# Varying a minibinder against a streptococcal acetyltransferase

The surface covered by this 70-residue minibinder is a largely hydrophobic patch of helices and loops on a GNAT family acetyltransferase from Streptococcus. It is rich in leucine, with proline, tyrosine and methionine among the other side chains. The binder faced it with a sheet and one helix.

Target sequence: MLISNGDMEKRPVRLLSKEYKKVKKLYESAFPAYERLPYLPLVLLATRKNTHFDAYYDGDTFCGFTYSVMSKEAVYILFLAVNDVHRGKGYGSAILEDFKERAGQRALVLTIEPLESDAKNYDERLKRLTFYERNGFKATPYTYHEGKEYYTVLATHDHLDEKELETLFKRAICYMVPVKLTK

Starting binder: MKEGDKMLKLPKVEFYNNGKLVIAYFVAIFHEDGSIEFFYYIFIKDGDKEEFVKVPLKEAEDFLFDVLLN

Folding the sequences together gives this model.
């Protein structure tokens, strides 16, 4: 049976919430250390306007979480993870449909590890790219740089203003680390 | 903090729980050698008692939970 978008409950991840430890465990298992920002600052920064750190539930079942920052033109999804136990149930796509509904005319934007043939985790990168492509994302000409790490920028819209996008990326992490957008 | 360092201070975050006011300031110091130092300045008001402490990032989670829940 397919999951309806309207069935999922969102609960904010807050310092004193039940979601804090639950989401922390998934965050640390879903993202390698070089992709992670420190967790406590993320939770505290999520109290900012237009920033959303949400745990997703299907009834009593913890399905996953997202971390996102919104602007007038775009919704940047910094992190999206589905609980491994529940993969294959359409939760990832259901979460993205919720974002599409809330975004209205705005583009959805995110970053993924580039598909490089010599990567040790190539199969995981390919699965992630394929997942987002099925959900309406395409590669942009942009590369996102965060310190020494670099990522492919995916978006649902074709023509994103480079300056506005770079500003959104930097603002999303409160300029905590150096960020640059290149072609 | 050394001459030539640059400091980023994020917007404060305030908590009220268990009769205590806690205000946390996340700080990043960018050194000229490219290293980055992260910590919190935390203000605590518990009745008439006030405390202002610098807490390393790796210790801040346990510190905040202890203050807010106890």
């Amino acid at each position: 049976m397919l999951i309806s978008n309207g069935d999922m409950e969102k609960r904010p991840v807050r310092l004193l919430s039940k979601e804090y430890k639950k989401v922390k465990k998934l965050y640390e298992s879903a993202f390698p250390a070089y992709e992670r920002l420190p967790y406590l600052p993320l939770v505290l920064l999520a109290t900012r306007k237009n920033t959303h750190f949400d745990a997703y539930y299907d009834g009593d079942t913890f399905c996953g979480f997202t971390y996102s920052v919104m602007s007038k033109e775009a919704v940047y999804i910094l992190f999206l993870a589905v609980n491994d136990v529940h993969r294959g149930k359409g939760y990832g796509s259901a979460i993205l449909e919720d974002f599409k509904e809330r975004a209205g005319q705005r583009a959805l934007v995110l970053t993924i590890e580039p598909l490089e043939s010599d990567a040790k985790n190539y199969d995981e990168r390919l699965k992630r790219l394929t997942f987002y492509e099925r959900n309406g994302f395409k590669a942009t000409p942009y590369t996102y740089h965060e310190g020494k790490e670099y990522y492919t920028v995916l978006a649902t819209h074709d023509h994103l203003d480079e300056k506005e996008l770079e500003t959104l990326f930097k603002r999303a992490i409160c300029y905590m680390v150096p960020v640059k957008l290149t072609k | 903090m050394k001459e030539g360092d640059k400091m980023l201070k994020l917007p404060k975050v305030e908590f009220y729980n268990n009769g205590k006011l806690v205000i946390a300031y996340f700080v990043a110091i960018f050194h000229e050698d490219g290293s980055i130092e992260f910590f919190y300045y935390i203000f605590i008001k518990d009745g008439d008692k006030e405390e202002f402490v610098k807490v390393p990032l790796k210790e801040a989670e346990d510190f905040l939970f202890d203050v807010l829940l106890n």

Every structure and binding verdict here was computed, not measured. Each mutant was made from the working design, meaning the best one so far, and compared with it.

Mutant 1. L68→E put a charge on the binder's helix, where leucine had rested against target L16. The predicted effect on binding was strongly negative. No reliable pose emerged, but the likely cost was pressing a carboxylate against a nonpolar side chain that could not replace its surrounding water.

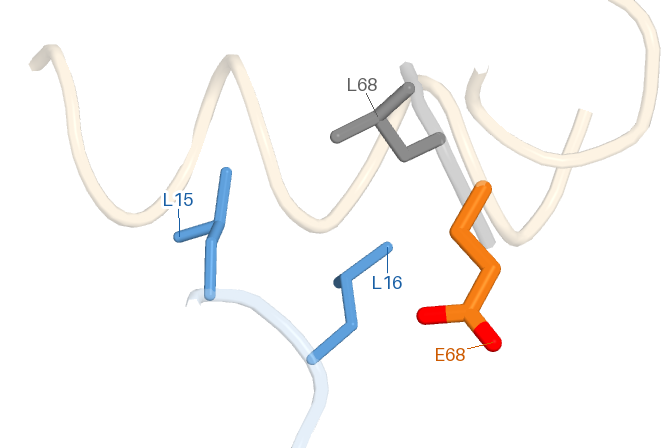
L68→E near target L15 and L16, with the old side chain gray, the new one orange and target residues blue. Dashes in these pictures mark polar contacts in a single prediction; the text follows the consensus of the predictions, so the two can differ.

Mutant 2. L64→Y replaced a helix leucine that lay against target L40. Predicted binding was far worse than that of the working design. The mutant could not be placed with confidence. Tyrosine's rigid ring and polar tip may have been a poor match for a space that suited leucine.

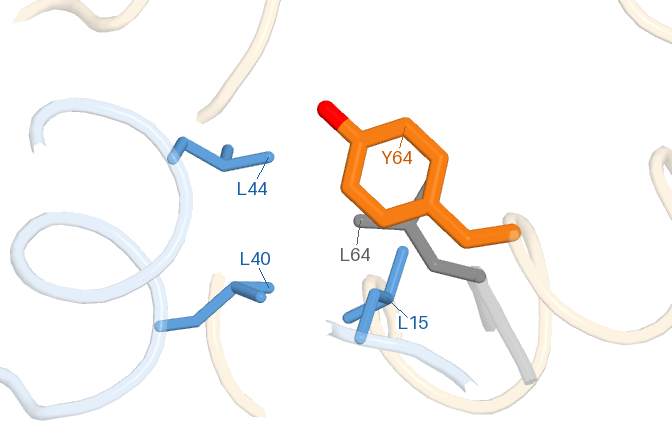
L64→Y with target L15, L40 and L44.

Mutant 3. E61→D shortened a helix glutamate that leaned on target Y20, hydrogen-bonded to it and formed a salt bridge with target K24. With this change, modelled binding went down sharply. The complex became uncertain. Aspartate keeps the charge but is one carbon shorter, so it probably could not reach both partners.

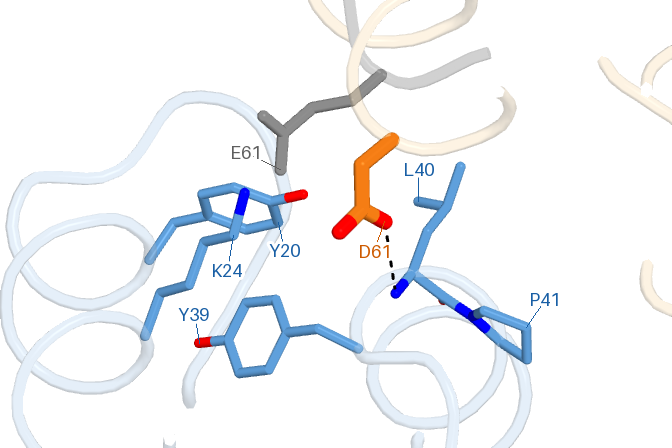
E61→D with target Y20, K24 and neighboring residues.

Mutant 4. L57→V trimmed the helix residue that covered target P38 and P41. The computed verdict was unfavorable. There was no dependable pose to inspect. Valine may have fallen short of the two proline rings, and its branching close to the backbone also tends to suit helices less well.

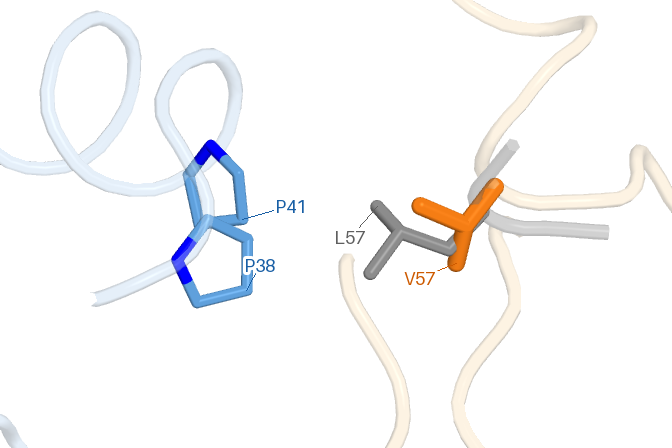
L57→V beside target P38 and P41.

Mutant 5. E61→L put a hydrophobic side chain in place of the glutamate that met target Y20 and K24. The mutant was predicted to underperform the working design by a wide margin. Its placement was unresolved. Leucine can form neither the hydrogen bond nor the salt bridge, which, alongside the aspartate result, suggested that this site needed both charge and reach.

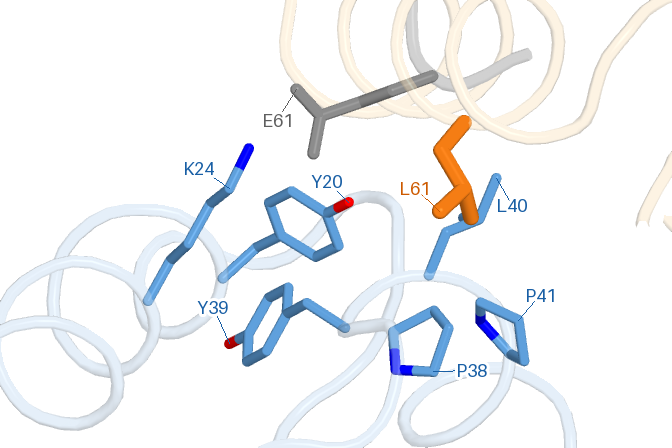
E61→L laid onto the earlier design's pose, near target Y20, K24 and their neighbors.

Mutant 6. A24→T enlarged an alanine on the binder's third strand that had no consistent contact with the target. The resulting sequence was predicted to bind much more tightly, and it became the working design. The threonine only grazed target L44, too little to explain the gain. Its preference for strands may have steadied the sheet.

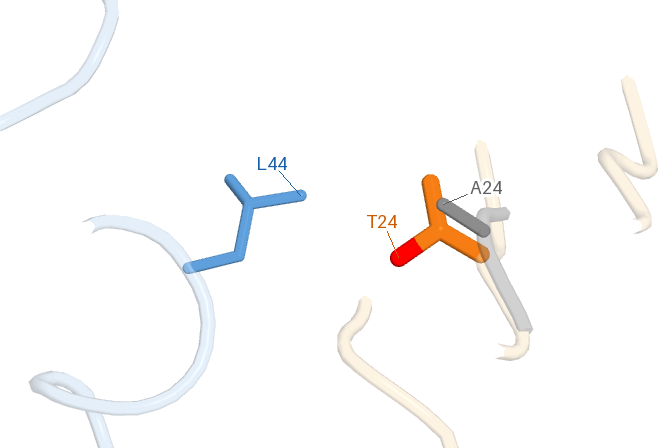
A24→T near target L44.

Mutant 7. A60→W placed the largest side chain where a helix alanine had just brushed target L40. The modelled effect on binding was severely negative. No trustworthy arrangement of the two proteins resulted. There was probably too little room for an indole ring at this position.

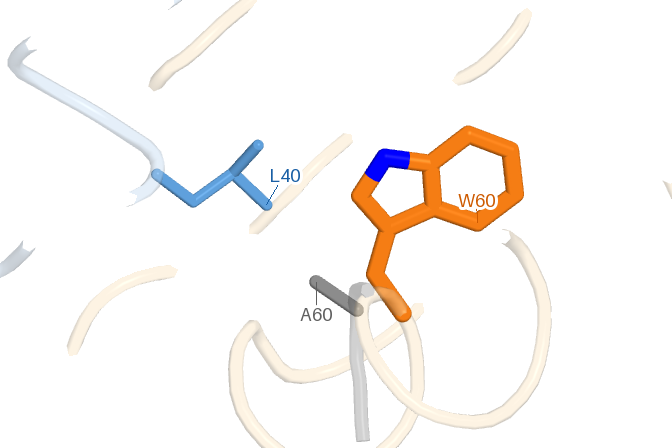
A60→W beside target L40.

Mutant 8. F15→Y added a hydroxyl to a second-strand phenylalanine that touched target L44 in the working design. Computed binding was worse than before the change. The tyrosine still met target L44 and also reached target L15. Placing a hydroxyl among leucines may have cost more than the added contact returned.

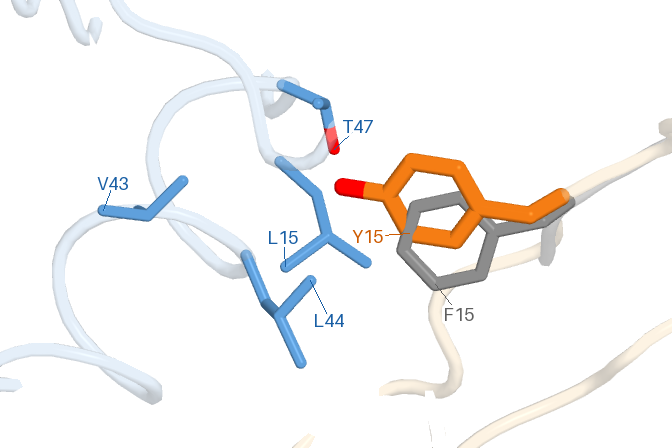
Binder F15→Y with target L15, V43, L44 and T47.

Mutant 9. K12→I swapped out a binder loop lysine that made no lasting contact with the target. With isoleucine there, predicted binding fell steeply. The pose was uncertain, and the contacts offered no explanation. One possibility is that a branched, hydrophobic residue disturbed the shape of the loop.

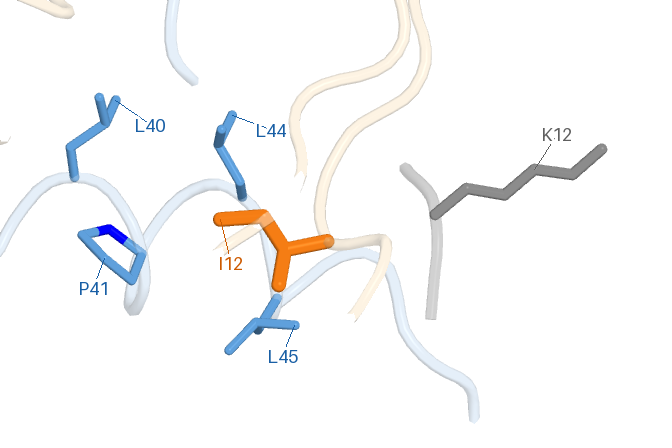
K12→I laid onto the earlier design's pose, with target L40, P41, L44 and L45.

Mutant 10. A28→L lengthened a third-strand alanine that had no regular partner on the target. The predicted verdict was favorable, and the change was kept. The leucine lay against target Y175 and M176, while binder F38 also came into contact with that methionine. The longer side chain probably filled space beside this target loop that alanine had left open.

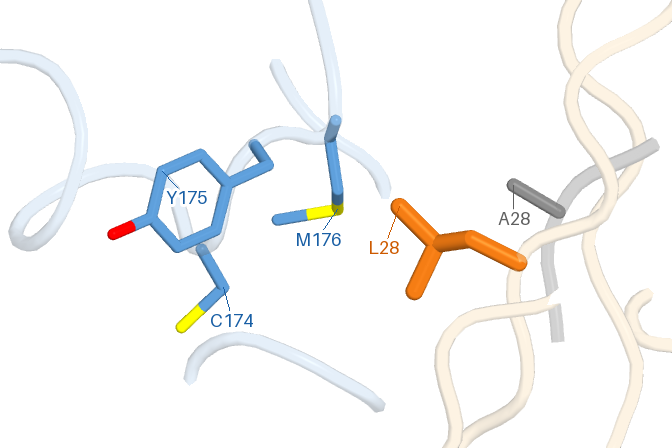
A28→L with target C174, Y175 and M176.

Mutant 11. F15→L removed the binder ring that by now touched both target L15 and L44. The mutant outperformed the working design in the prediction and took its place. The new leucine kept only the contact with target L44. A smaller, fully nonpolar side chain may have fitted more comfortably, despite touching less.

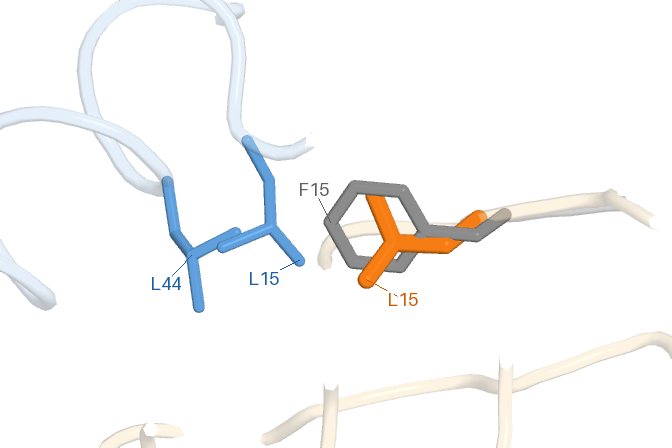
Binder F15→L beside target L15 and L44.

Mutant 12. A60→L put a medium-sized hydrophobic residue in place of the helix alanine that skimmed target L40. This sequence was expected to bind far more loosely. The leucine did settle against target L40, but binder Y40 lost its contact with that residue, binder F26 lost target P41, and binder L28 lost target Y175. The added bulk seemed to wedge the sheet away from the target.

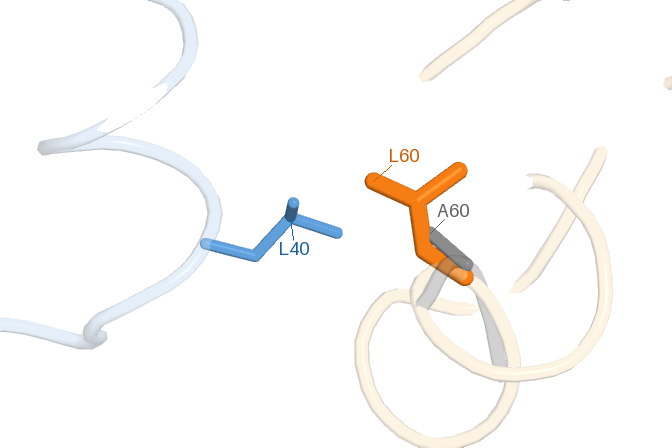
A60→L next to target L40.

Mutant 13. A60→G removed the same alanine's methyl group, which had lightly touched target L40. The computed effect was strongly negative. Glycine still grazed that leucine, but contacts shifted elsewhere. Binder L15 moved from target L44 to target L15 and L16, binder P11 met target R48, and binder L8 and L28 both lost target Y175. Glycine may have loosened the helix, leaving alanine as the only residue tried here that was both small and helix-friendly.

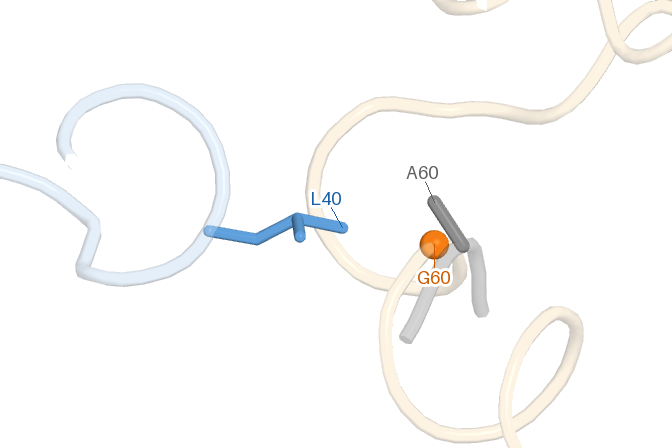
A60→G next to target L40.

Mutant 14. Y40→F took the hydroxyl off a fourth-strand tyrosine that spanned target L40, P41 and L44. Predicted binding was on par with that of the working design, which kept its tyrosine. Phenylalanine held the same partners, suggesting that the ring mattered more than the hydroxyl. Elsewhere, binder L10 gained target M176 and binder V13 gained target L45, while binder L8 and L28 lost target Y175 and binder F38 lost target M176.

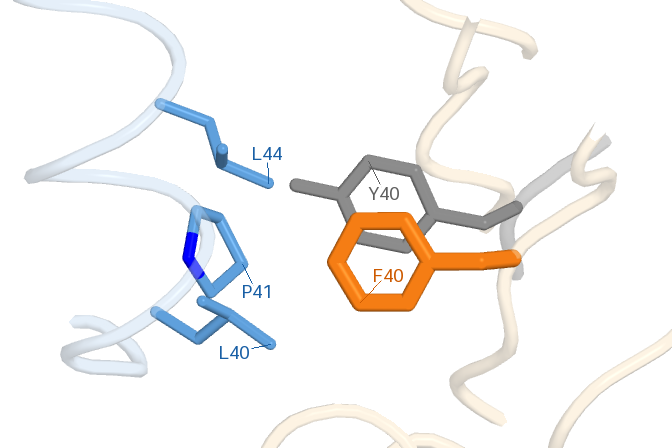
Binder Y40→F with target L40, P41 and L44.

Mutant 15. V13→K introduced a long, charged side chain where a second-strand valine had sat against target L44. After this change, modelled binding dropped a long way. No convincing pose was found. The lysine probably brought its charge into a leucine-lined area with nothing to balance it.

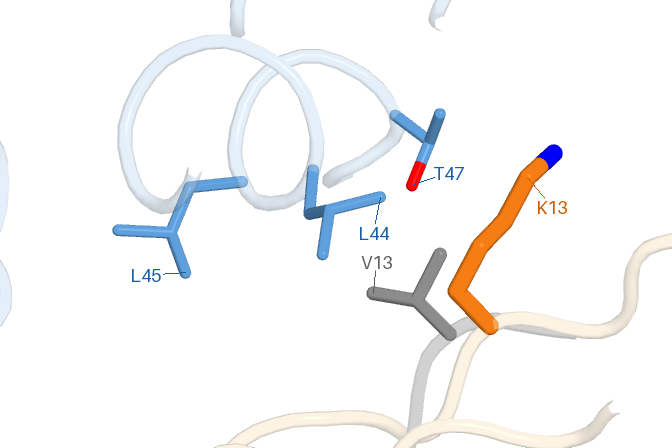
V13→K near target L44, L45 and T47.

Mutant 16. F38→Q exchanged a fourth-strand ring that touched target M176 for a polar amide. The modelled verdict was favorable, and the change was carried forward. The glutamine only brushed target P38. Binder L10 picked up target M176 and binder V13 picked up target L45, although binder L28 lost target Y175. Removing the ring may have let the sheet settle better, but similar shifts in mutant 14 brought no gain, so the contacts did not fully explain this one.

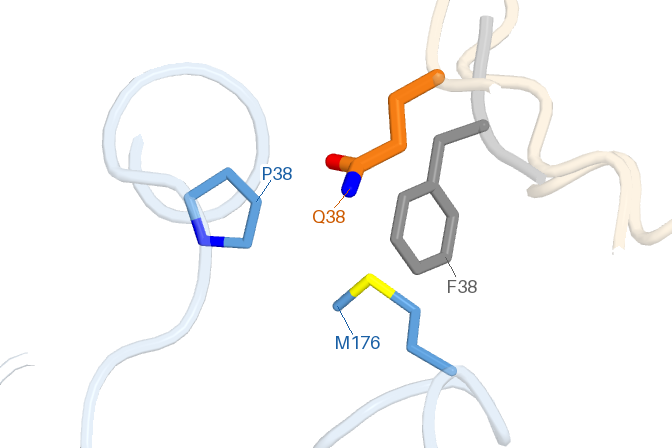
Binder F38→Q with target P38 and M176.

Mutant 17. H31→K altered a third-strand histidine with no persistent target contact. The mutant was predicted to perform much like the working design, so the histidine stayed. Lysine found no steady partner either, as might be expected for a position away from the interface.

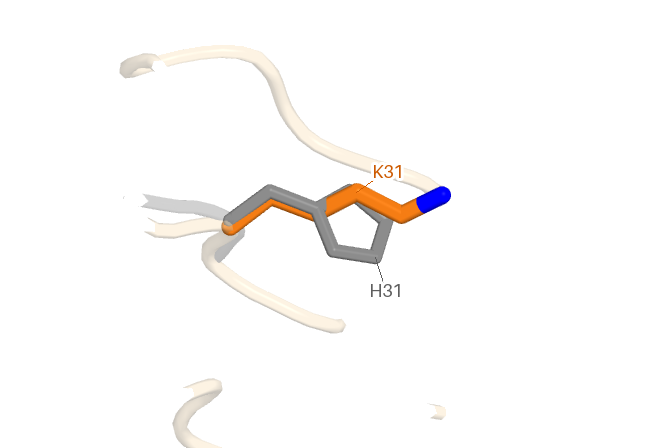
H31→K, with no target residue close enough to be drawn.

Mutant 18. L15→Y put an aromatic ring back on the binder's second strand, replacing the leucine that met target L44. This sequence was predicted to bind much more loosely. The tyrosine touched target L15 and L44. Binder L28 regained target Y175, binder I36 reached target P178, and binder Q38 hydrogen-bonded to the backbone of target M176. Meanwhile, binder L10 lost target M176 and binder V13 lost target L45. As in mutant 8, a bulky ring with a polar tip probably suited these leucines poorly, whatever contacts it added.

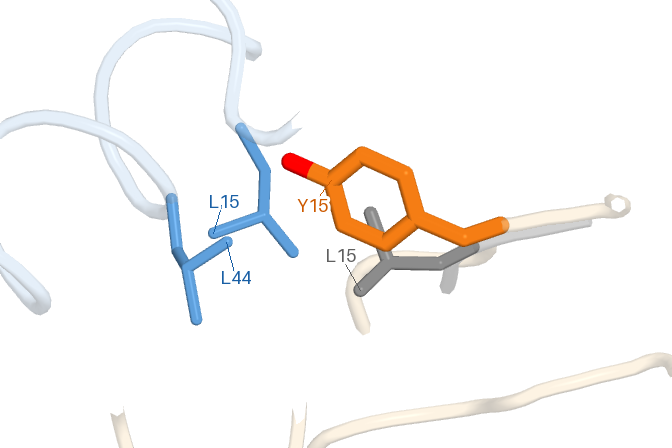
Binder L15→Y beside target L15 and L44.

The best design overall was mutant 16, which combined A24→T, A28→L, F15→L and F38→Q and was predicted to bind far better than the start, with a confidently modelled interface.

Final binder: MKEGDKMLKLPKVELYNNGKLVITYFVLIFHEDGSIEQFYYIFIKDGDKEEFVKVPLKEAEDFLFDVLLN

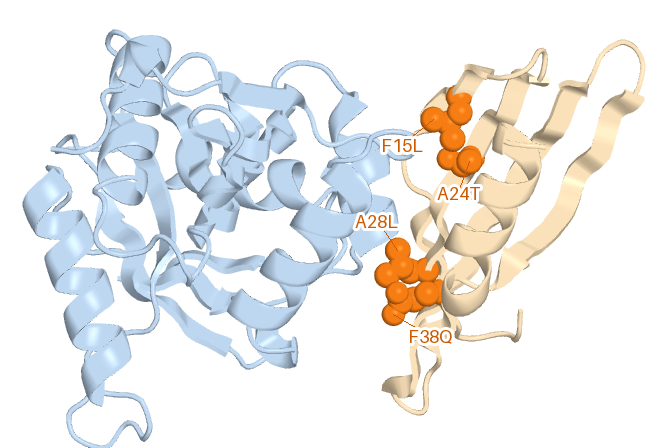
The final complex, with the target pale blue, the binder pale orange and the side chains that differ from the start as orange spheres.

For this target, the predictions favored a closely fitted hydrophobic face with one well-placed charge. On the binder's helix, that meant L57 over target P38 and P41, and L64, F65, L68 and L69 across the patch formed by target L15, L16, Y20 and L40. Binder position 61 did best with glutamate, which reached target Y20 and K24, and position 60 with alanine.

On the binder's sheet and adjoining loop, nonpolar V13 and L15 and a ring at position 40, either tyrosine or phenylalanine, covered target L44 and its neighbors. Binder L8, L10, F26 and L28 gathered around target M176. Threonine at binder position 24, glutamine at 38 and lysine at 12 were preferred despite little or no direct contact.

The predictions argued against glutamate at binder position 68 or lysine at 13, where a charge would face leucines, and against tyrosine at 15 or 64, shorter side chains at 57 or 61, and either added bulk or glycine at 60. Extra contacts alone were a poor guide to predicted binding.